Target, an archaeal molybdopterin synthase sulfur carrier subunit: MGKVVLYGELARRAGTREINVNTTGRTVLEILFNIAEQYNIKDLLFAKGKVRPFYLILIDGKDFLTLGLLNKQIEEEKEIKVIPVFHGGKS

Starting binder, a nanobody numbered sequentially along its chain: QVQLAESGGGLVQPGGSLRLSCSASGGIVNIKNMGWYRQAPGKQRELVASILDLYIDVTNYADSVKGRFTISRDNVEKRVYLEMNNLKPEDTAVYYCNARKGLQDYWGQGTQVTVSS

In silico complex, binder last:
Amino acid sequence: MGKVVLYGELARRAGTREINVNTTGRTVLEILFNIAEQYNIKDLLFAKGKVRPFYLILIDGKDFLTLGLLNKQIEEEKEIKVIPVFHGGKS
Amino acid sequence: QVQLAESGGGLVQPGGSLRLSCSASGGIVNIKNMGWYRQAPGKQRELVASILDLYIDVTNYADSVKGRFTISRDNVEKRVYLEMNNLKPEDTAVYYCNARKGLQDYWGQGTQVTVSS
Repeated sequence: MGKVVLYGELARRAGTREINVNTTGRTVLEILFNIAEQYNIKDLLFAKGKVRPFYLILIDGKDFLTLGLLNKQIEEEKEIKVIPVFHGGKS
Repeated sequence: QVQLAESGGGLVQPGGSLRLSCSASGGIVNIKNMGWYRQAPGKQRELVASILDLYIDVTNYADSVKGRFTISRDNVEKRVYLEMNNLKPEDTAVYYCNARKGLQDYWGQGTQVTVSS
């Protein structure tokens, strides 16, 4: 079973840092959508069809957001880290 | 308690069209994460198309169906549709409606689509 690890305000609002989820056969976007709905963090993570640009979404050391890989189907159970990167005191 | 029901399957000749419908009842108030999956004999179930409510509808399709299939939804009637055009024998499968609410998955019973001359 894979997991999503939330950082900063995402973790505080969600009330948890680690969430076990199956990732095989699913896209990162779908996984993040499901987590966001379950833990009521959708407004923090998304705006109008997109993940907000203030996050690193790391899988195996690669930032899937910057690489444009959010719609790529994940072939294995993975750890997905969602890390706010804005230093202006808003993350 | 969440109930999904597929309809619209059948036998069609190659090049033909079908429209699948999925209705949702029970505890789902809004349909925000819906999809169509299919399973052919001897193969694993695969994603065909999905629709996510990210404040606008965001759709995703398997490469094998892009340009031929269209997913859509009707939130008032709590239905999701799959328009299938230019059908090919390799599209033959049982098609399943899927809904997700947070981390919970719900599946319909499936509807058979057979594409044969």

The site centers on a helical face of the target, where hydrophobic Leu29 and Phe33 lie beside polar Glu30, Asn34, Glu37 and Gln38. The starting binder meets this face with all three CDR loops, and CDR2 reaches on toward target Lys42 through Gly49. Every structure and every change in binding here is computed, with nothing measured.

The first mutant puts tyrosine in place of Lys32 in CDR1 and serine in place of Gly102 in CDR3. The predicted consequence for binding is a loss. Tyr32 keeps the contact with target Phe33 and removes a positive charge near target Lys42, while Ser102 hydrogen-bonds to target Gln38. However, binder Leu103 loses its backbone hydrogen bond to Gln38, which may offset those benefits. The starting design remains the running best.

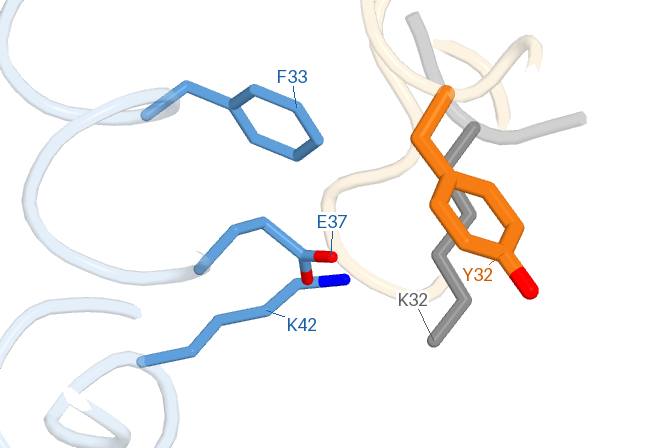
Tyrosine in place of Lys32 near target Phe33, Glu37 and Lys42, with the old side chain gray, the new one orange and target residues blue. Here and below, any dashes link polar atoms that lie close in one sampled model; the discussion ignores those that don't recur across predictions.

According to the structural model, histidine in place of Leu52 with aspartate in place of Val58, both in CDR2, greatly decreases binding. Leu52 rests on target Leu29 and Phe33, and Val58 on target Gly49. The mutant has no reliable placement, plausibly because polar groups suit these nonpolar contacts poorly.

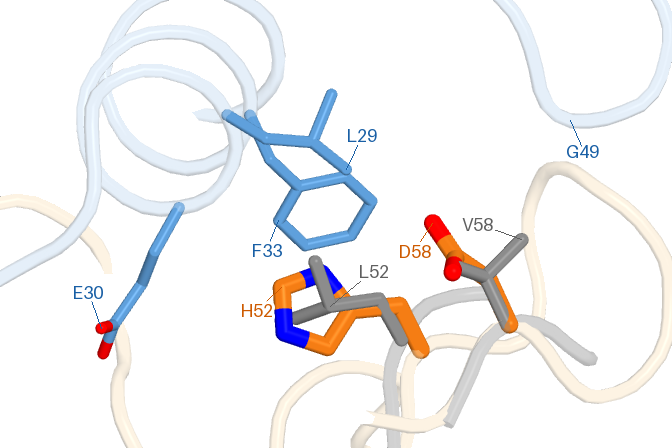
Histidine at 52 and aspartate at 58, laid onto the earlier pose beside target Leu29, Phe33 and Gly49.

The binder bearing glutamate in place of Lys32 and glutamine in place of Leu54 is predicted to engage the target far less tightly than the running best. It finds no convincing arrangement. Glutamate might complement target Lys42, but glutamine is a polar substitute for a leucine that contacts target Leu29, Phe33, Phe46 and Gly49.

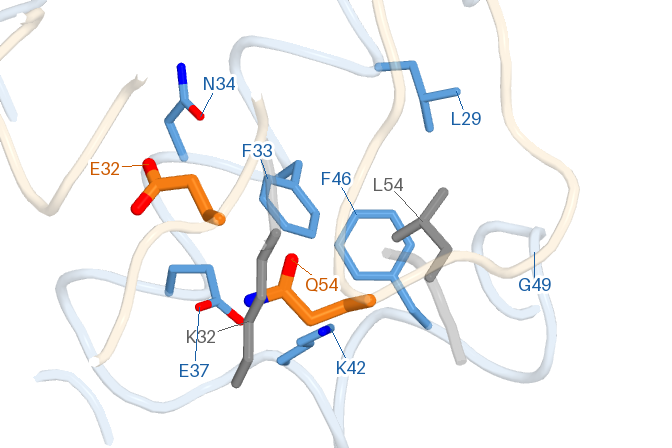
Glutamate at 32 and glutamine at 54, laid onto the earlier pose near target Phe33, Lys42 and Phe46.

Next, arginine in place of Tyr55 and serine in place of Leu103, versus the running best: the mutant is predicted to bind much more weakly. Its position is uncertain. Arginine would bring positive charge to where Tyr55 lies against target Lys42 and Lys48. Serine is probably too small to cover target Val21, Asn34 and Gln38 as Leu103 does.

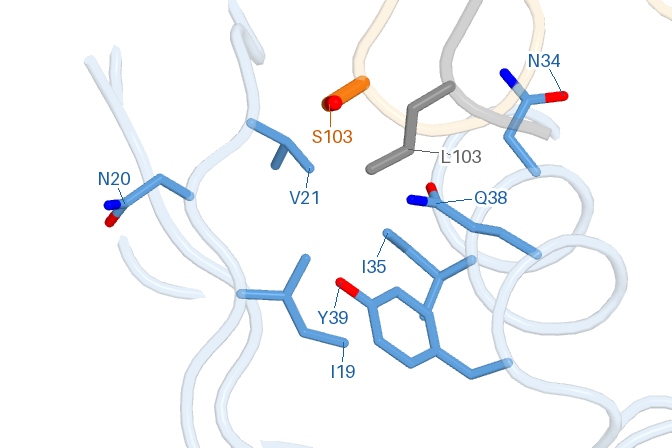
Serine in place of Leu103, with target Val21, Asn34 and Gln38.

With aspartate in place of Asn30 in CDR1 and asparagine in place of Asp105 in CDR3, the modelled binder appears to fall far short of the running best. No dependable complex emerges. Neither original residue touches the target consistently, so the contacts do not explain this result.

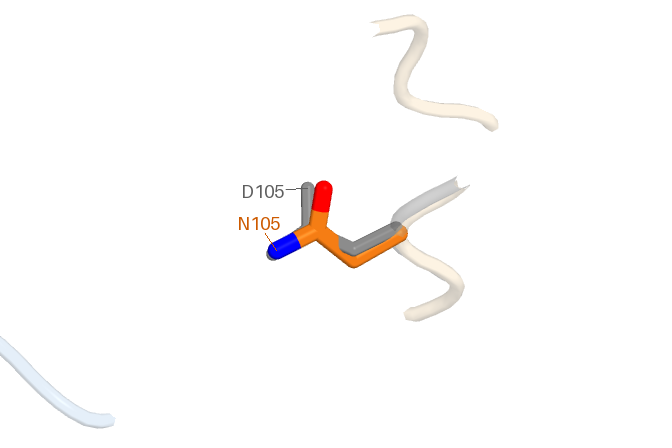
Asparagine in place of Asp105, laid onto the earlier pose, with no target residue close enough to draw.

The computed verdict on tyrosine in place of Asn33 and phenylalanine in place of Leu52 is sharply reduced binding. Both original residues lean on target Phe33, and Asn33 also hydrogen-bonds to target Asn34. The mutant cannot be placed with confidence, perhaps because two added rings crowd the same spot.

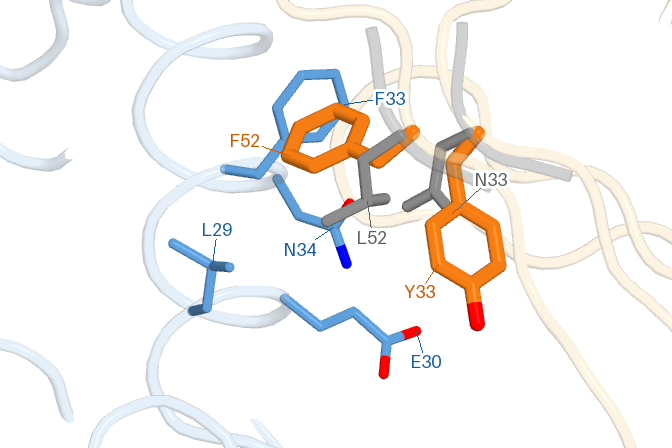
Tyrosine at 33 and phenylalanine at 52, laid onto the earlier pose by target Leu29, Phe33 and Asn34.

Tryptophan in place of Lys32, with serine in place of Ile56, brings a large predicted loss. The binding geometry is unresolved. Tryptophan may be awkwardly bulky where lysine meets target Phe33, and serine offers less surface than isoleucine to target Lys48 and Gly49. Either edit could be responsible.

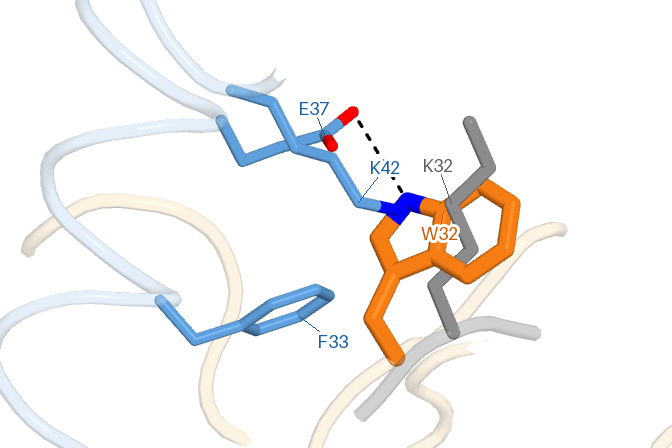
Tryptophan in place of Lys32, with target Phe33, Glu37 and Lys42.

According to the model, phenylalanine in place of both Leu52 and Leu54 strongly decreases binding. The leucines share target Leu29 and Phe33, and the mutant settles into no trustworthy position. Since both edits preserve hydrophobic character, size and shape are the likelier problem.

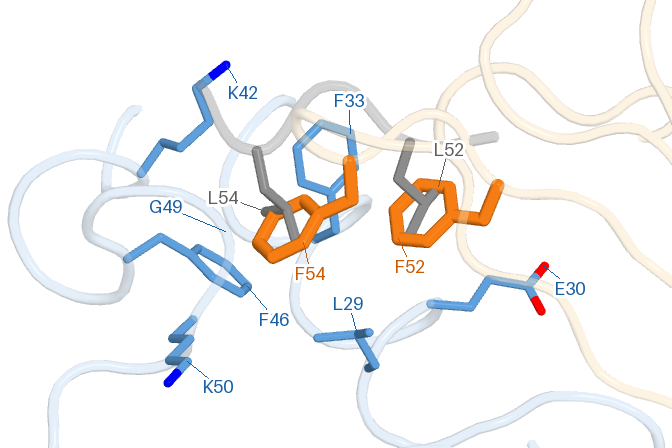
Phenylalanines at 52 and 54, with target Leu29, Phe33 and Phe46.

The binder bearing glutamate in place of Tyr55 and valine in place of Arg100 is predicted to engage the target more tightly than the running best. Glu55 gives up the tyrosine's packing and its hydrogen bond to the backbone of target Asp43. Val100 gives up a salt bridge to target Glu30 and only grazes the surface, but it also removes a positive charge beside target Arg26. Relief of that repulsion, or an acid near the target's lysines, may outweigh the lost contacts. This mutant becomes the running best.

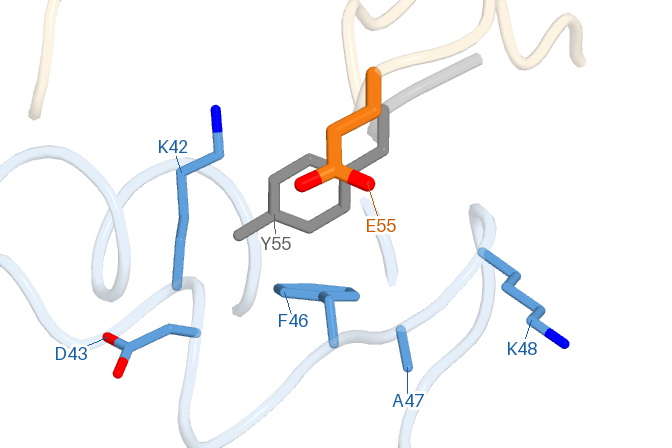
Glutamate in place of Tyr55, with target Lys42, Asp43, Phe46 and Lys48.

Alanine in place of Leu54 and isoleucine in place of Val58, versus the new running best: the mutant is expected to bind more weakly. Ala54 retains target Phe33 but no longer reaches Phe46 or Gly49, and Ile58 makes only glancing contact where valine sat against Gly49. Binder Lys32 gains a salt bridge to target Glu37, which apparently cannot make up for the looser CDR2 packing.

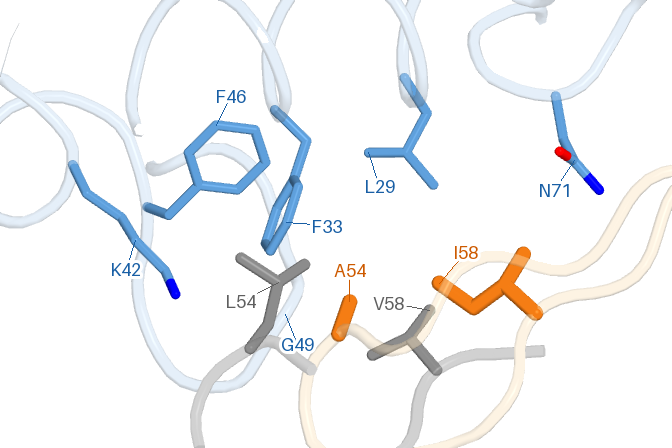
Alanine at 54 and isoleucine at 58, with target Leu29, Phe33, Phe46 and Gly49.

With phenylalanine in place of both Lys32 and Leu52, the modelled binder appears to underperform the running best by a wide margin. Both rings keep the old packing partners, Phe32 adding target Glu37 and Phe52 adding target Glu30. The added contacts do not account for the drop, though nonpolar rings against carboxylates may be a poor exchange.

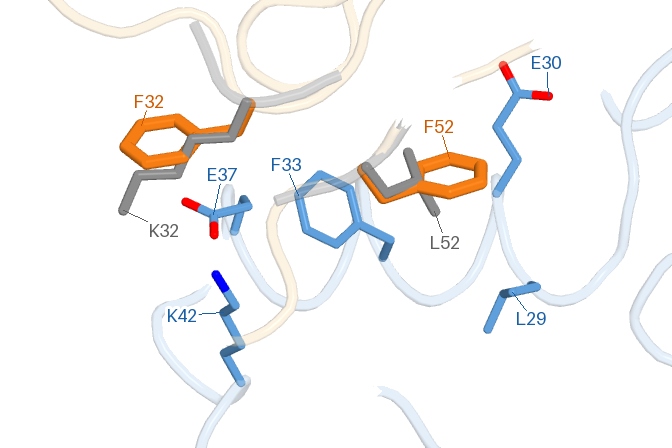
Phenylalanines at 32 and 52, with target Leu29, Glu30, Phe33 and Glu37.

The computed verdict on valine in place of Leu54 and glutamate in place of Ile56 is improved binding. Val54 holds target Phe33 and Gly49 while releasing Phe46, and Glu56 leaves Gly49 without finding a steady partner. Elsewhere, binder Asn33 moves from target Phe33 to Glu30, binder Glu55 settles against target Lys48, and framework Tyr37 hydrogen-bonds to the backbone of target Gly25. The benefit may come from this reseating. Both edits enter the running best.

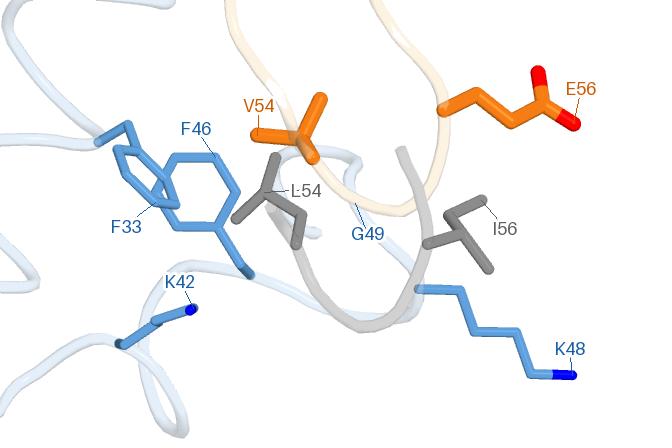
Valine at 54 and glutamate at 56, with target Phe33, Lys48 and Gly49.

Glycine in place of Leu52, with arginine in place of Asp53, means a large predicted loss. No credible complex forms. Asp53 only brushes target Phe33, but Leu52 now spans target Leu29, Glu30 and Phe33, so removing its side chain probably hollows out the center of the interface.

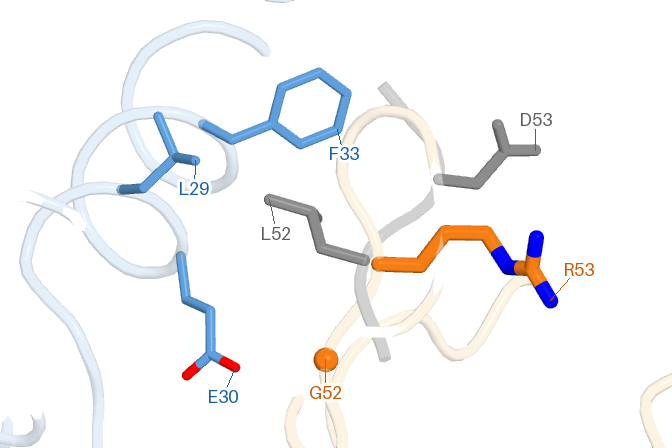
Glycine at 52 and arginine at 53, with target Leu29, Glu30 and Phe33.

According to the model, glutamate in place of Ser50 in CDR2 with valine in place of Leu52 greatly decreases binding. The mutant's orientation is again unclear. Ser50 hydrogen-bonds to target Glu30, so glutamate would set one acid against another, while the shorter valine may reach target Leu29 and Phe33 poorly.

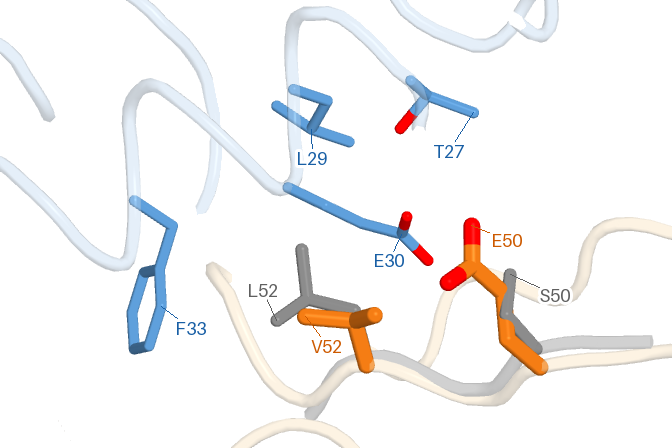
Glutamate at 50 and valine at 52, laid onto the earlier pose near target Leu29, Glu30 and Phe33.

The binder bearing glutamine in place of Asn33 and glycine in place of Ser50 is predicted to engage the target much less tightly than the running best. Gln33 keeps the hydrogen bond to target Asn34, but both edited positions lose their hydrogen bonds to target Glu30. Framework Asn60 picks up Glu30, apparently without compensating, and CDR3 loses packing on target Ile19 and Asn34.

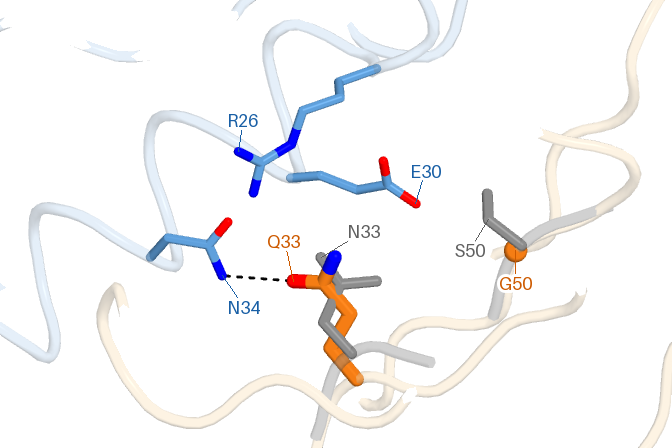
Glutamine at 33 and glycine at 50, with target Arg26, Glu30 and Asn34.

Histidine in place of Asn33 and glutamate in place of Gly102, versus the running best: the two are predicted to bind about equally. His33 keeps the hydrogen bond to target Asn34 and trades the one to Glu30 for packing on Arg26. Glu102 only skims target Gln38, and binder Lys101 loses its salt bridge to target Glu37. Gains and losses seem to cancel, and the running best is unchanged.

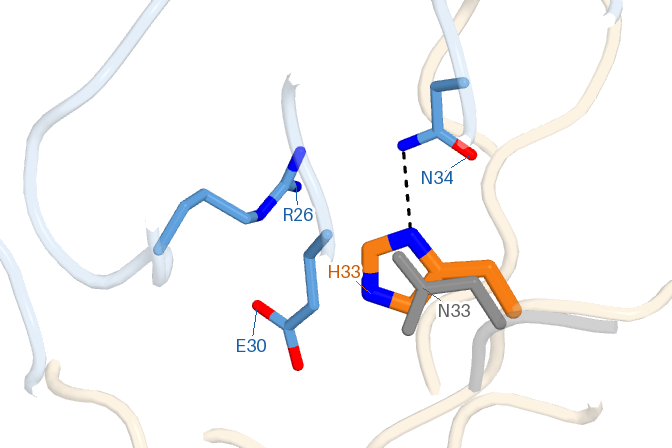
Histidine in place of Asn33, with target Arg26, Glu30 and Asn34.

With serine in place of Asp53 and leucine in place of Val54, the modelled binder appears to outbind the running best. The restored leucine adds target Leu29 to the Phe33 and Gly49 contacts, while Ser53 has no lasting partner. The backbone of binder Gly102 also gains a hydrogen bond to target Glu37. Fuller hydrophobic coverage is a plausible cause, though removing the aspartate's charge could contribute. Both edits are carried forward.

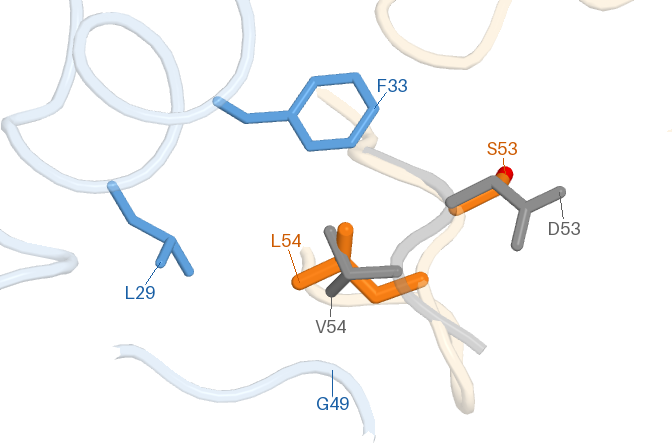
Serine at 53 and leucine at 54, with target Leu29, Phe33 and Gly49.

The computed verdict on threonine in place of Asn33 and leucine in place of Val100 is greatly reduced binding. Thr33 preserves the contacts with target Glu30 and Asn34, and Leu100 adds target Arg26 to its packing on Asn34. However, binder Lys101 and Gly102 lose their salt bridge and hydrogen bond to target Glu37, which suggests that CDR3 has shifted unfavorably.

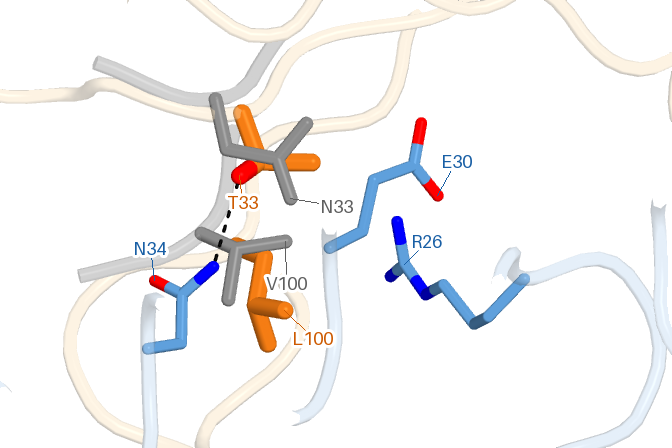
Threonine at 33 and leucine at 100, with target Arg26, Glu30 and Asn34.

The best design overall carries Ser53, Glu55, Glu56 and Val100, with Leu54 as it began. Its modelled interface is confident, and its predicted binding is far better than the start's.

Final sequence: QVQLAESGGGLVQPGGSLRLSCSASGGIVNIKNMGWYRQAPGKQRELVASILSLEEDVTNYADSVKGRFTISRDNVEKRVYLEMNNLKPEDTAVYYCNAVKGLQDYWGQGTQVTVSS

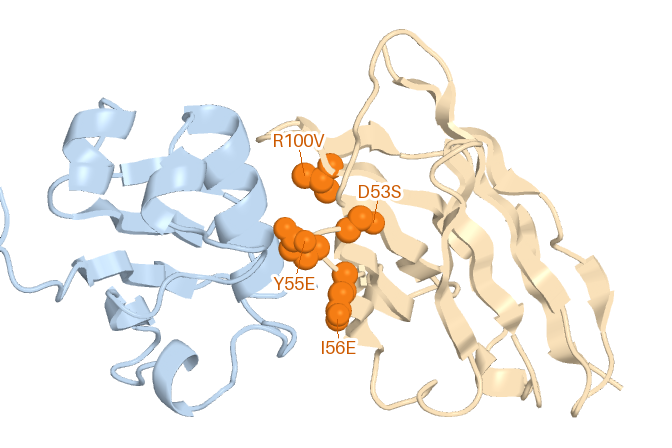
The final complex, target pale blue and binder pale orange, with side chains that differ from the start as orange spheres.

The predictions favor medium-sized aliphatic side chains over target Leu29 and Phe33, supplied by binder Leu52 and Leu54 with Val58 alongside. Every mutant replacing Leu52 fares much worse, while position 54 accommodates valine as well as leucine. Around this core, they favor compact hydrogen-bonding residues: Ser50 for target Glu30 and Asn33 for target Asn34. In CDR3, the favored arrangement has Val100 on target Asn34, Lys101 and the Gly102 backbone holding Glu37, Leu103 against Ile19, Gln38 and Tyr39, and Asp105 paired with Arg26. Framework Tyr37, Leu47 and Asn60 extend the interface to the target's loops, and glutamates at 55 and 56 appear to suit the edge near target Lys48.

The predictions argue against aromatic rings at binder positions 32, 52 and 54, polar or tiny residues in the hydrophobic core, an acid facing target Glu30, and possibly positive charge beside target Arg26 or Lys48. Because every mutant carries two edits, these preferences are inferences from paired changes.